# Mutational analysis of a nanobody designed against a PAC domain-containing protein

The target was a PAC domain-containing protein from a Herpetosiphonaceae bacterium.

Target sequence: MTTRGENAATPIVKGGWLYTDAASVQLDTPAWIAWLKGHTTFYLEAPEGTFTARQEKRWDGQFWYAYRRHQGKLHKAYLGKAEDITKERLLSVASKLTAKAGA

Starting nanobody, numbered sequentially: EVQLVESGGGLVQPGGSLRLSCAASGYTIDDSENGWYRQAPGKGREFVAAILDEVSTKYADSVKGRFTISRDNSKNTVYLQMNSLRAEDTAVYYCAADLGFQDTPLYWGQGTQVTVSS

Folding the sequences together gives this model.
Amino acid sequence: MTTRGENAATPIVKGGWLYTDAASVQLDTPAWIAWLKGHTTFYLEAPEGTFTARQEKRWDGQFWYAYRRHQGKLHKAYLGKAEDITKERLLSVASKLTAKAGA
Amino acid sequence: EVQLVESGGGLVQPGGSLRLSCAASGYTIDDSENGWYRQAPGKGREFVAAILDEVSTKYADSVKGRFTISRDNSKNTVYLQMNSLRAEDTAVYYCAADLGFQDTPLYWGQGTQVTVSS
């Protein structure tokens, strides 16, 4: 999906870094947590799998979820609150979604 | 067919305890998020607690430290342990389920009454 006023790509997380139009942000740093609190989506690329992440209002709170579409079916997994989303967590959830899609 | 059936409500004195159960059928709870809401007379439905995965939970500030949400995957059942009950906890308690689909509404049980009174 494109952004307003410019067809900018969704920010991408790969190789331990977040890549935006403006900057690269290293995962597992305070800058990464701050970015997560101020934004609503990113795309994860990893050998373990891929997903689109979204920040959503659920259970009277704000939480990040991972989504992966496979053969027309949408699969969802809980990621966490911003402060809980580490590189390790992202890769673990990517593996989980890959398993769900392959099943 | 997804169904949620609450039980364990009743009349209890202030300071007492109750354990609510939510028996789920039609889906497997270990792949879902589950929670509890409550509704007091003349008020809207309010969030109480949720279990988002194996280790992640959330509680309303008003129940934090007194209520514990848990689940038993082998019984496909979600629990709410309510300790140190107060008169303001009086409400119909509803079990809710989010089955992991984007933008789908929560599934709701029929509710169980909890009354905290001397």
């Amino acid at each position: 999906m494109t952004t307003r006023g410019e067809n900018a790509a969704t920010p991408i997380v790969k190789g331990g870094w977040l890549y935006t139009d403006a900057a690269s942000v290293q995962l597992d740093t305070p800058a990464w947590i701050a970015w997560l609190k101020g934004h609503t989506t990113f795309y994860l690329e990893a050998p373990e799998g891929t997903f689109t992440a979204r920040q959503e209002k659920r259970w009277d709170g704000q939480f990040w979820y991972a989504y992966r579409r496979h053969q027309g079916k949408l699969h969802k997994a809980y990621l966490g609150k911003a402060e809980d989303i580490t590189k390790e967590r992202l890769l673990s959830v990517a593996s989980k979604l890959t398993a769900k899609a392959g099943a | 067919e997804v169904q949620l059936v609450e039980s364990g409500g009743g009349l209890v004195q202030p300071g007492g305890s109750l354990r609510l159960s939510c028996a789920a059928s039609g889906y497997t709870i270990d792949d879902s998020e589950n929670g509890w809401y409550r509704q007091a007379p003349g008020k809207g439905r309010e969030f109480v607690a949720a279990i988002l995965d194996e280790v992640s939970t959330k509680y309303a500030d008003s129940v934090k430290g007194r209520f514990t949400i848990s689940r038993d995957n082998s019984k496909n059942t979600v629990y709410l342990q309510m300790n140190s009950l107060r008169a303001e906890d009086t409400a119909v308690y509803y079990c809710a389920a989010d089955l992991g689909f984007q933008d789908t509404p929560l599934y709701w049980g029929q509710g169980t009454q909890v009354t905290v009174s001397s």

All structures and changes in binding were computational predictions, and none was checked by experiment.

## 1. A50Y/K58W/G100S

This mutant was predicted to destabilize the complex severely, and the starting sequence remained the working design. Binder Ala50 had packed against target Trp59, while binder Lys58 had hydrogen-bonded to the backbone of target Trp59 and Asp60. Binder Gly100 had only grazed the target. Two large rings may have crowded the Trp59 loop, but the mutant could not be placed reliably, so its contacts were unknown.

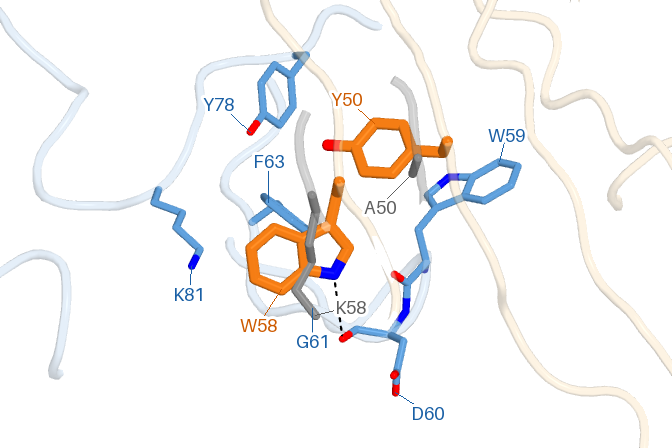
K58W and A50Y near target Trp59, Asp60 and Phe63, with old side chains gray, new ones orange and target residues blue. In every panel, a dashed line is a polar contact in that particular model; the discussion ignores those that don't recur across predictions.

## 2. G35L/L52I/D53E

Predicted affinity fell sharply, and the mutant was discarded. Binder Gly35 had lain at the edge of target Trp59. In CDR2, Leu52 had packed against target Trp59, Phe63 and Tyr78, and Asp53 had paired with target Arg89. Added bulk, altered branching or a longer acid could each have spoiled the fit; no dependable binding mode emerged to distinguish them.

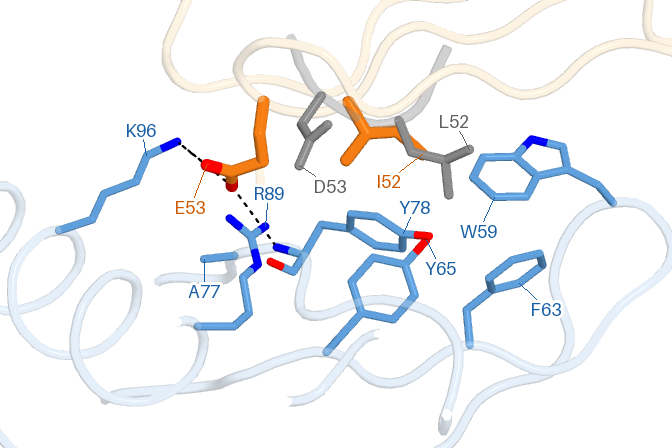
L52I and D53E with target Trp59, Phe63, Tyr78 and Arg89.

## 3. E33D/F101I/Q102Y

Predicted affinity was essentially unchanged, so the working design was retained. In CDR1, the shorter Asp33 preserved the hydrogen bonds and packing of Glu33 with target Trp59 and Tyr65. In CDR3, Ile101 packed against target Tyr67 and Leu74, where Phe101 had made only glancing contacts. Binder Tyr102 gave up the contact of Gln102 with target Leu74 and hydrogen-bonded to target Arg54 and Glu56. The added contacts brought no evident benefit.

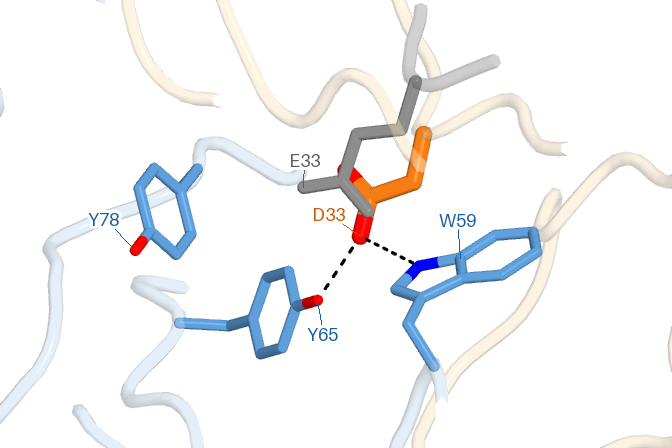
E33D with target Trp59, Tyr65 and Tyr78.

## 4. E54D/F101I/Q102Y

This combination was predicted to weaken binding greatly and was dropped. Neither acid at binder position 54 contacted the target consistently. Binder Ile101 now only brushed the surface, while Tyr102 lay against target Tyr67 and Leu74. Binder Asp53 lost its packing on target Tyr78, and binder Lys58 its hydrogen bond to the Trp59 backbone. The same CDR3 mutations thus settled differently than in mutant 3, possibly at the expense of CDR2.

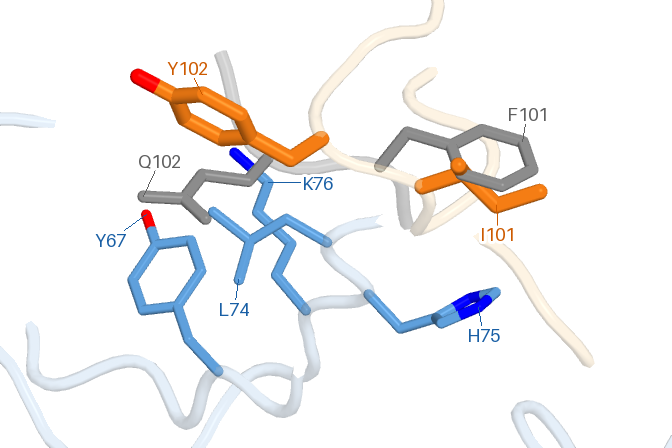
Q102Y and F101I near target Tyr67 and Leu74, with the old binder superimposed on the new pose.

## 5. L52F/E54D/D103S

The mutant was predicted to stabilize the complex and became the working design. Binder Phe52 met the same target residues as leucine had (Trp59, Phe63 and Tyr78), plausibly fitting this aromatic cluster better. Binder Asp54 now packed on Tyr78 and took over the salt bridge to target Arg89. Binder Asp53 switched to target Lys96 and hydrogen-bonded to the Tyr78 backbone, so each acid had its own basic partner. Binder position 103 stayed clear of the target.

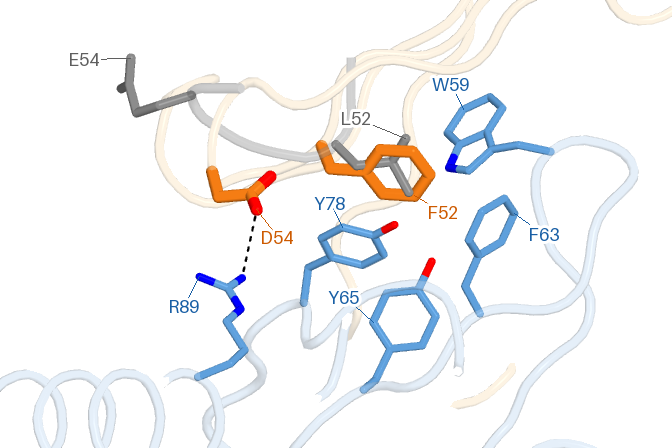
L52F and E54D with target Trp59, Phe63, Tyr78 and Arg89.

## 6. V55G/Q102Y

Predicted affinity rose, and both mutations were carried forward. Binder Gln102 had by now only skimmed target Arg58, whereas Tyr102 packed against target Arg54 and Tyr67, a pair well suited to a flat aromatic ring. Binder position 55 made no lasting contact as either residue, although glycine may have eased the CDR2 turn. The two contributions could not be separated.

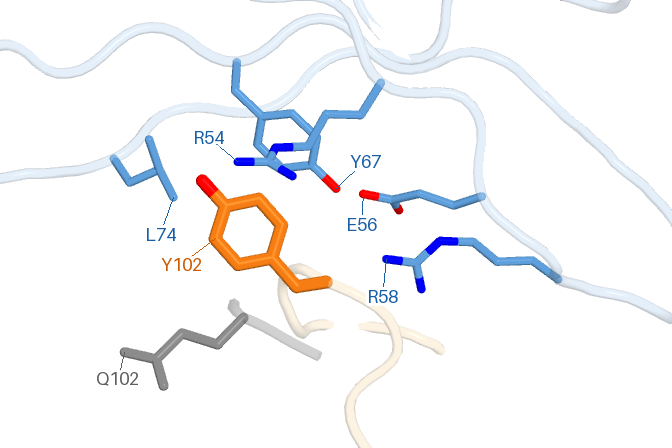
Q102Y near target Arg54, Arg58 and Tyr67, with the old binder superimposed on the new pose.

## 7. F52M/D98M/G100D

These mutations were predicted to weaken binding substantially and were not kept. Binder Met52 no longer reached target Phe63. Binder Met98 could not reproduce the salt bridges of Asp98 with target Arg58 and Lys76, and binder Asp100 lacked the backbone hydrogen bond of Gly100 to Lys76. CDR3 had probably lost its hold on this basic patch.

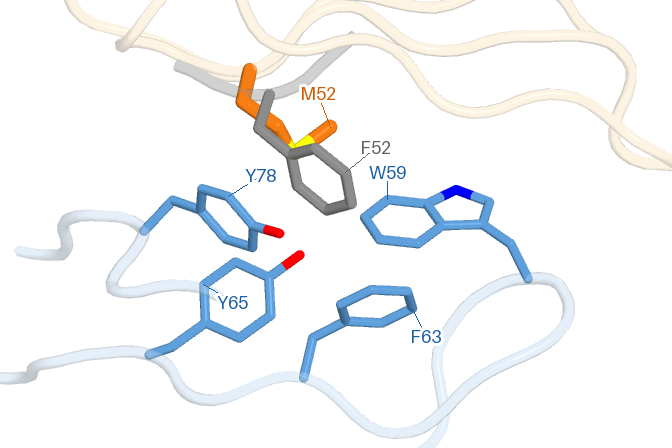
F52M with target Trp59, Phe63 and Tyr78.

## 8. E33F/D53M/D54L

A large destabilization of the complex was predicted, and the working design stood. The three binder acids had supplied hydrogen bonds to target Trp59, Tyr65 and Tyr78 and salt bridges to target Lys96 and Arg89. Hydrophobic side chains could offer neither interaction, a likely reason why the model found no trustworthy placement.

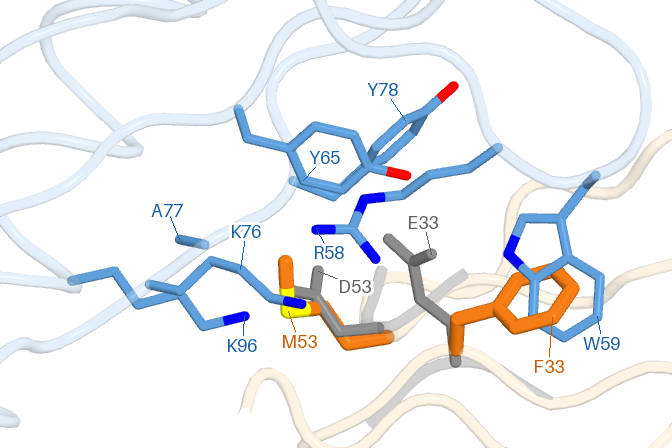
D53M and E33F near target Trp59, Tyr65, Tyr78 and Lys96, with the mutant superimposed on the earlier design's pose.

## 9. D31E/F52L/F101D

Predicted affinity fell steeply, and the mutant was rejected. Binder Glu31 gained a salt bridge to target Lys73, but binder Leu52 retained only Tyr78 of the aromatic cluster. Binder Phe101 had covered target Tyr67 and Leu74 through Lys76, whereas Asp101 scarcely reached Leu74. The new charge pair apparently could not offset the lost nonpolar packing.

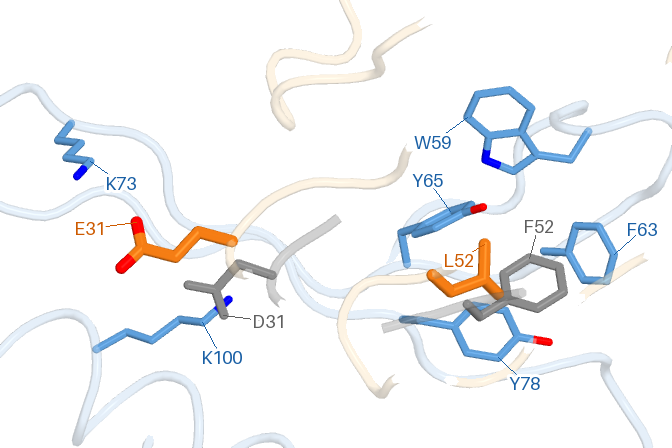
F52L and D31E with target Trp59, Phe63, Lys73 and Tyr78.

## 10. E33D/K58Y/F101I

This mutant was predicted to strengthen binding and replaced the working design. Binder Asp33 preserved the hydrogen bonds to target Trp59 and Tyr65. Binder Tyr58 gave up the lysine's backbone hydrogen bonds and packed on target Gly61 and Phe63. Binder Ile101 covered less than phenylalanine but kept target Tyr67 and Leu74, and binder Thr104 gained a backbone hydrogen bond to target Arg58. E33D and F101I had also appeared in the neutral mutant 3, which hinted at a role for Tyr58, although the background differed.

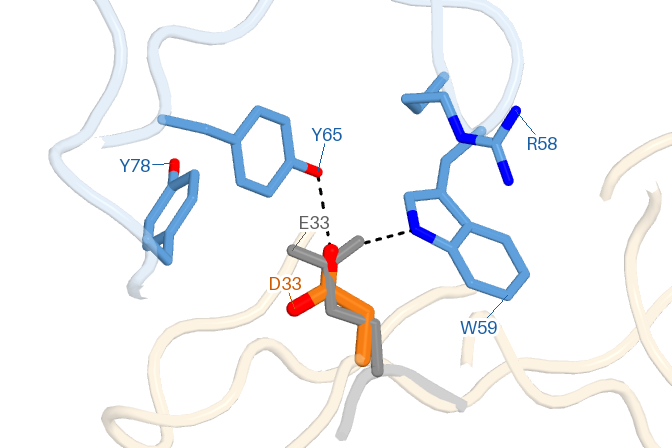
E33D with target Arg58, Trp59 and Tyr65.

## 11. D33L/D53N/L106F

Binding was predicted to weaken markedly, so the mutations were abandoned. Binder Leu33 still packed on target Trp59 and Tyr65 but could not hydrogen-bond to them. Binder Asn53 bonded to the target backbone but lost the salt bridge to Lys96. Binder Phe106 added target Arg58 to its Trp59 contact, while binder Asp98 came close to the like-charged target Glu56. The polar losses and this repulsion probably outweighed the added packing.

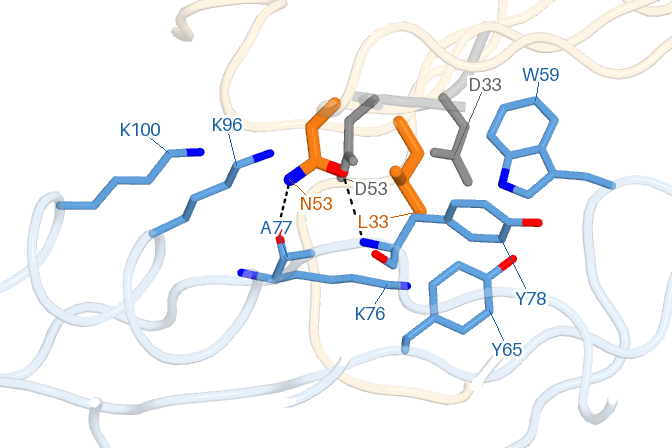
D33L and D53N with target Trp59, Tyr65, Tyr78 and Lys96.

## 12. F52L/Y58F

The pair was predicted to destabilize the complex strongly and was not adopted. Binder Leu52 still contacted all three target aromatics, and binder Phe58 kept target Phe63 while exchanging Gly61 for Tyr78 and Lys81. Leucine may have filled the cluster less well, but the contacts did not explain so large an effect.

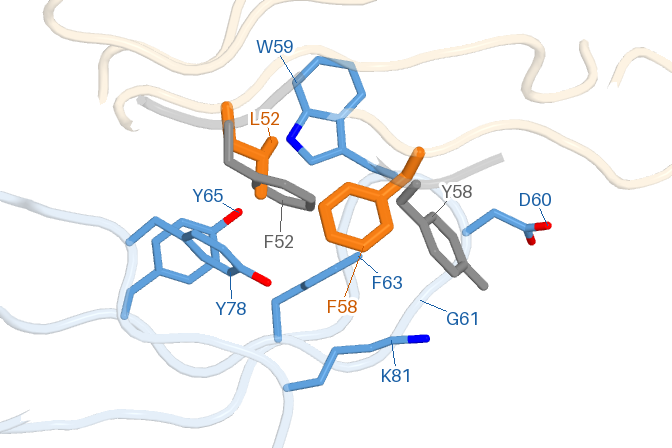
F52L and Y58F with target Trp59, Gly61, Phe63, Tyr78 and Lys81.

## 13. D53S/D54S/Y58E

Predicted affinity fell by a wide margin, and the working design was kept. The two binder serines made only marginal contact with target Tyr78 and lost the salt bridges to Lys96 and Arg89. Binder Glu58 stayed on target Phe63 and paired with target Lys81, which seemed a poor substitute for the two CDR2 acids.

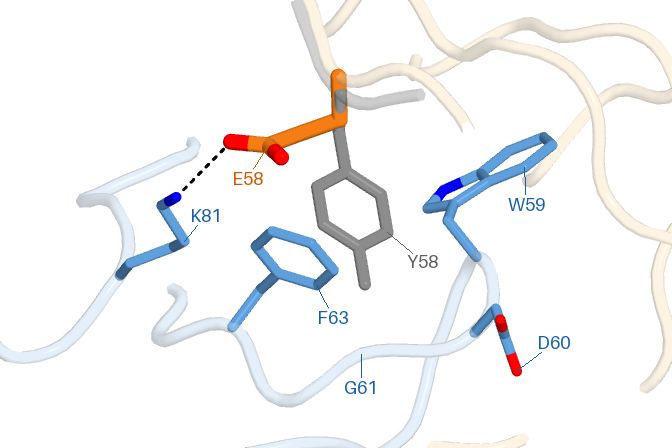
Y58E with target Gly61, Phe63 and Lys81.

## 14. N34V/D98W

This mutant was predicted to weaken binding and was set aside. Binder position 34 remained peripheral to target Trp59. Binder Trp98 packed on target Arg58 and Trp59 but forfeited both salt bridges of the aspartate. Binder Asp33 paired with Arg58 instead and lost its hydrogen bond to Trp59. As in mutant 7, the basic patch appeared to prefer an acid at position 98.

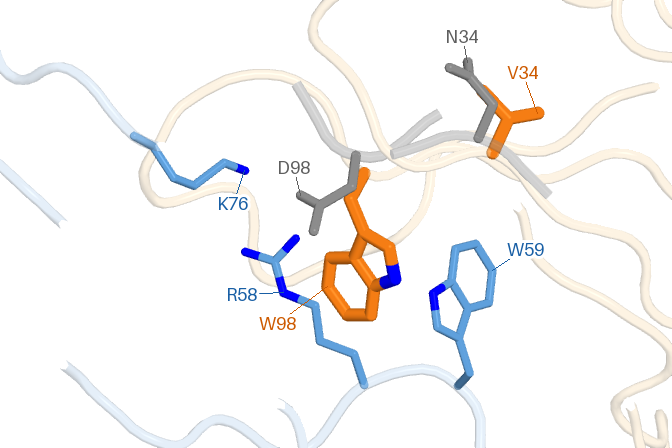
D98W and N34V with target Arg58, Trp59 and Lys76.

## 15. D54N/A96E

The complex was predicted to be far less stable, and neither mutation was retained. Binder Asn54 still lay against target Tyr78 and Arg89 but formed no salt bridge. Binder Ala96 had packed on target Trp59, whereas Glu96 made no persistent contact. The nanobody shifted, and its Asp33 lost its packing on Trp59 and Tyr65, possibly because a long, charged side chain did not fit beside the indole ring.

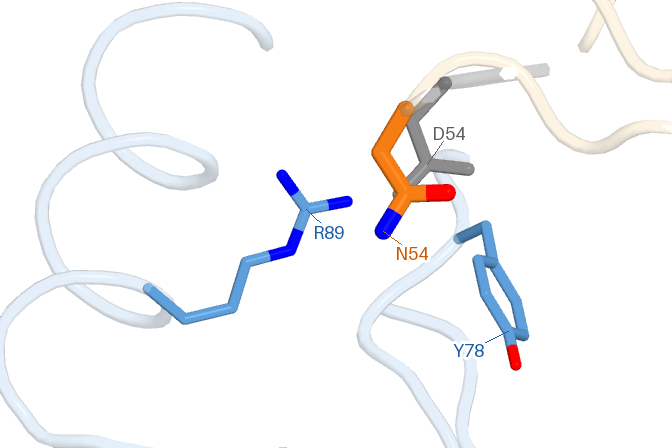
D54N with target Tyr78 and Arg89.

## 16. N34Y/S56N/Y102F

Predicted affinity fell, leaving the working design in place. Binder Phe102 reproduced the tyrosine's contacts with target Arg54 and Tyr67, binder Asn56 gained packing on target Tyr78, and binder Tyr34 stayed peripheral. However, binder Asp33 lost its hydrogen bond to target Trp59, and binder Asp53 its contact with target Ala77. The cost may therefore have been indirect.

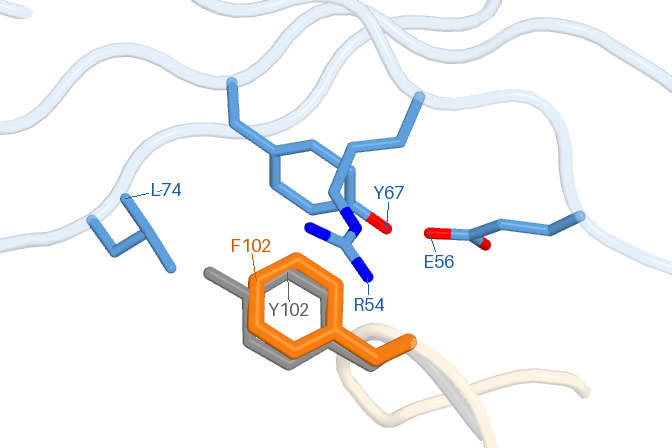
Y102F with target Arg54, Glu56 and Tyr67.

## 17. D33L/Y58L

These mutations were predicted to weaken binding greatly and were discarded. Binder Leu33 again packed on target Trp59 and Tyr65 without hydrogen bonds, and binder Leu58 exchanged target Gly61 for Trp59. Binder Phe52 lost contact with target Phe63, and both CDR2 aspartates lost their packing on Tyr78, suggesting that the whole loop had loosened.

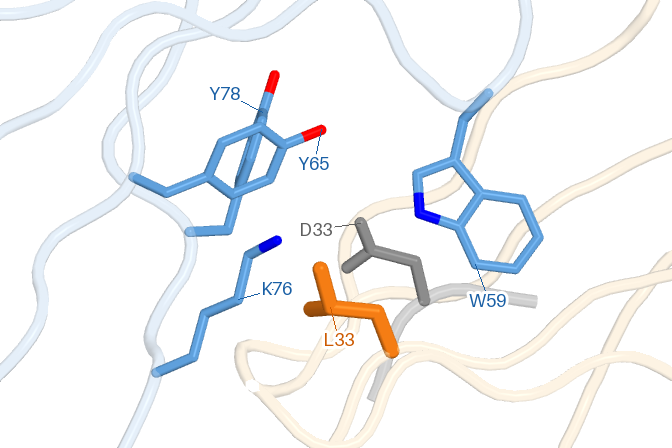
D33L with target Trp59, Tyr65 and Lys76.

## Final design and requirements of the target

The best design was mutant 10, which combined E33D/L52F/E54D/V55G/K58Y/F101I/Q102Y/D103S. Its interface was modelled with confidence, and its predicted affinity was far above that of the starting nanobody.

Final sequence: EVQLVESGGGLVQPGGSLRLSCAASGYTIDDSDNGWYRQAPGKGREFVAAIFDDGSTYYADSVKGRFTISRDNSKNTVYLQMNSLRAEDTAVYYCAADLGIYSTPLYWGQGTQVTVSS

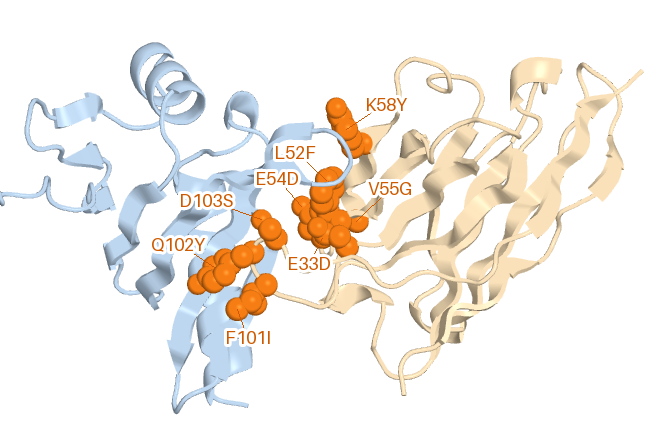
The final complex, with the target pale blue, the binder pale orange and side chains that differ from the start as orange spheres.

The predictions favored a binder that enclosed target Trp59, using Tyr37, Phe47, Leu106 and the small Ala50 and Ala96, with an acid at position 33 hydrogen-bonding to target Trp59 and Tyr65. They favored Phe52 against the target's Trp59, Phe63 and Tyr78 cluster, and Tyr58 against target Gly61 and Phe63. Three binder aspartates matched the surrounding positive charge: Asp53 with Lys96, Asp54 with Arg89, and Asp98 with Arg58 and Lys76. In CDR3, a nonpolar residue at position 101 suited target Tyr67 and Leu74, and a tyrosine at 102 suited target Arg54 and Tyr67.

The predictions disfavored mutants that neutralized the acids at binder positions 33, 53, 54 or 98, enlarged Ala50, Ala96 or Gly100, replaced Phe52 with an aliphatic residue, or put a charge at 101. New salt bridges at the edge of the site did not rescue such mutants. Because every mutant carried several mutations, these preferences were inferred from combinations, and none was established for a single residue.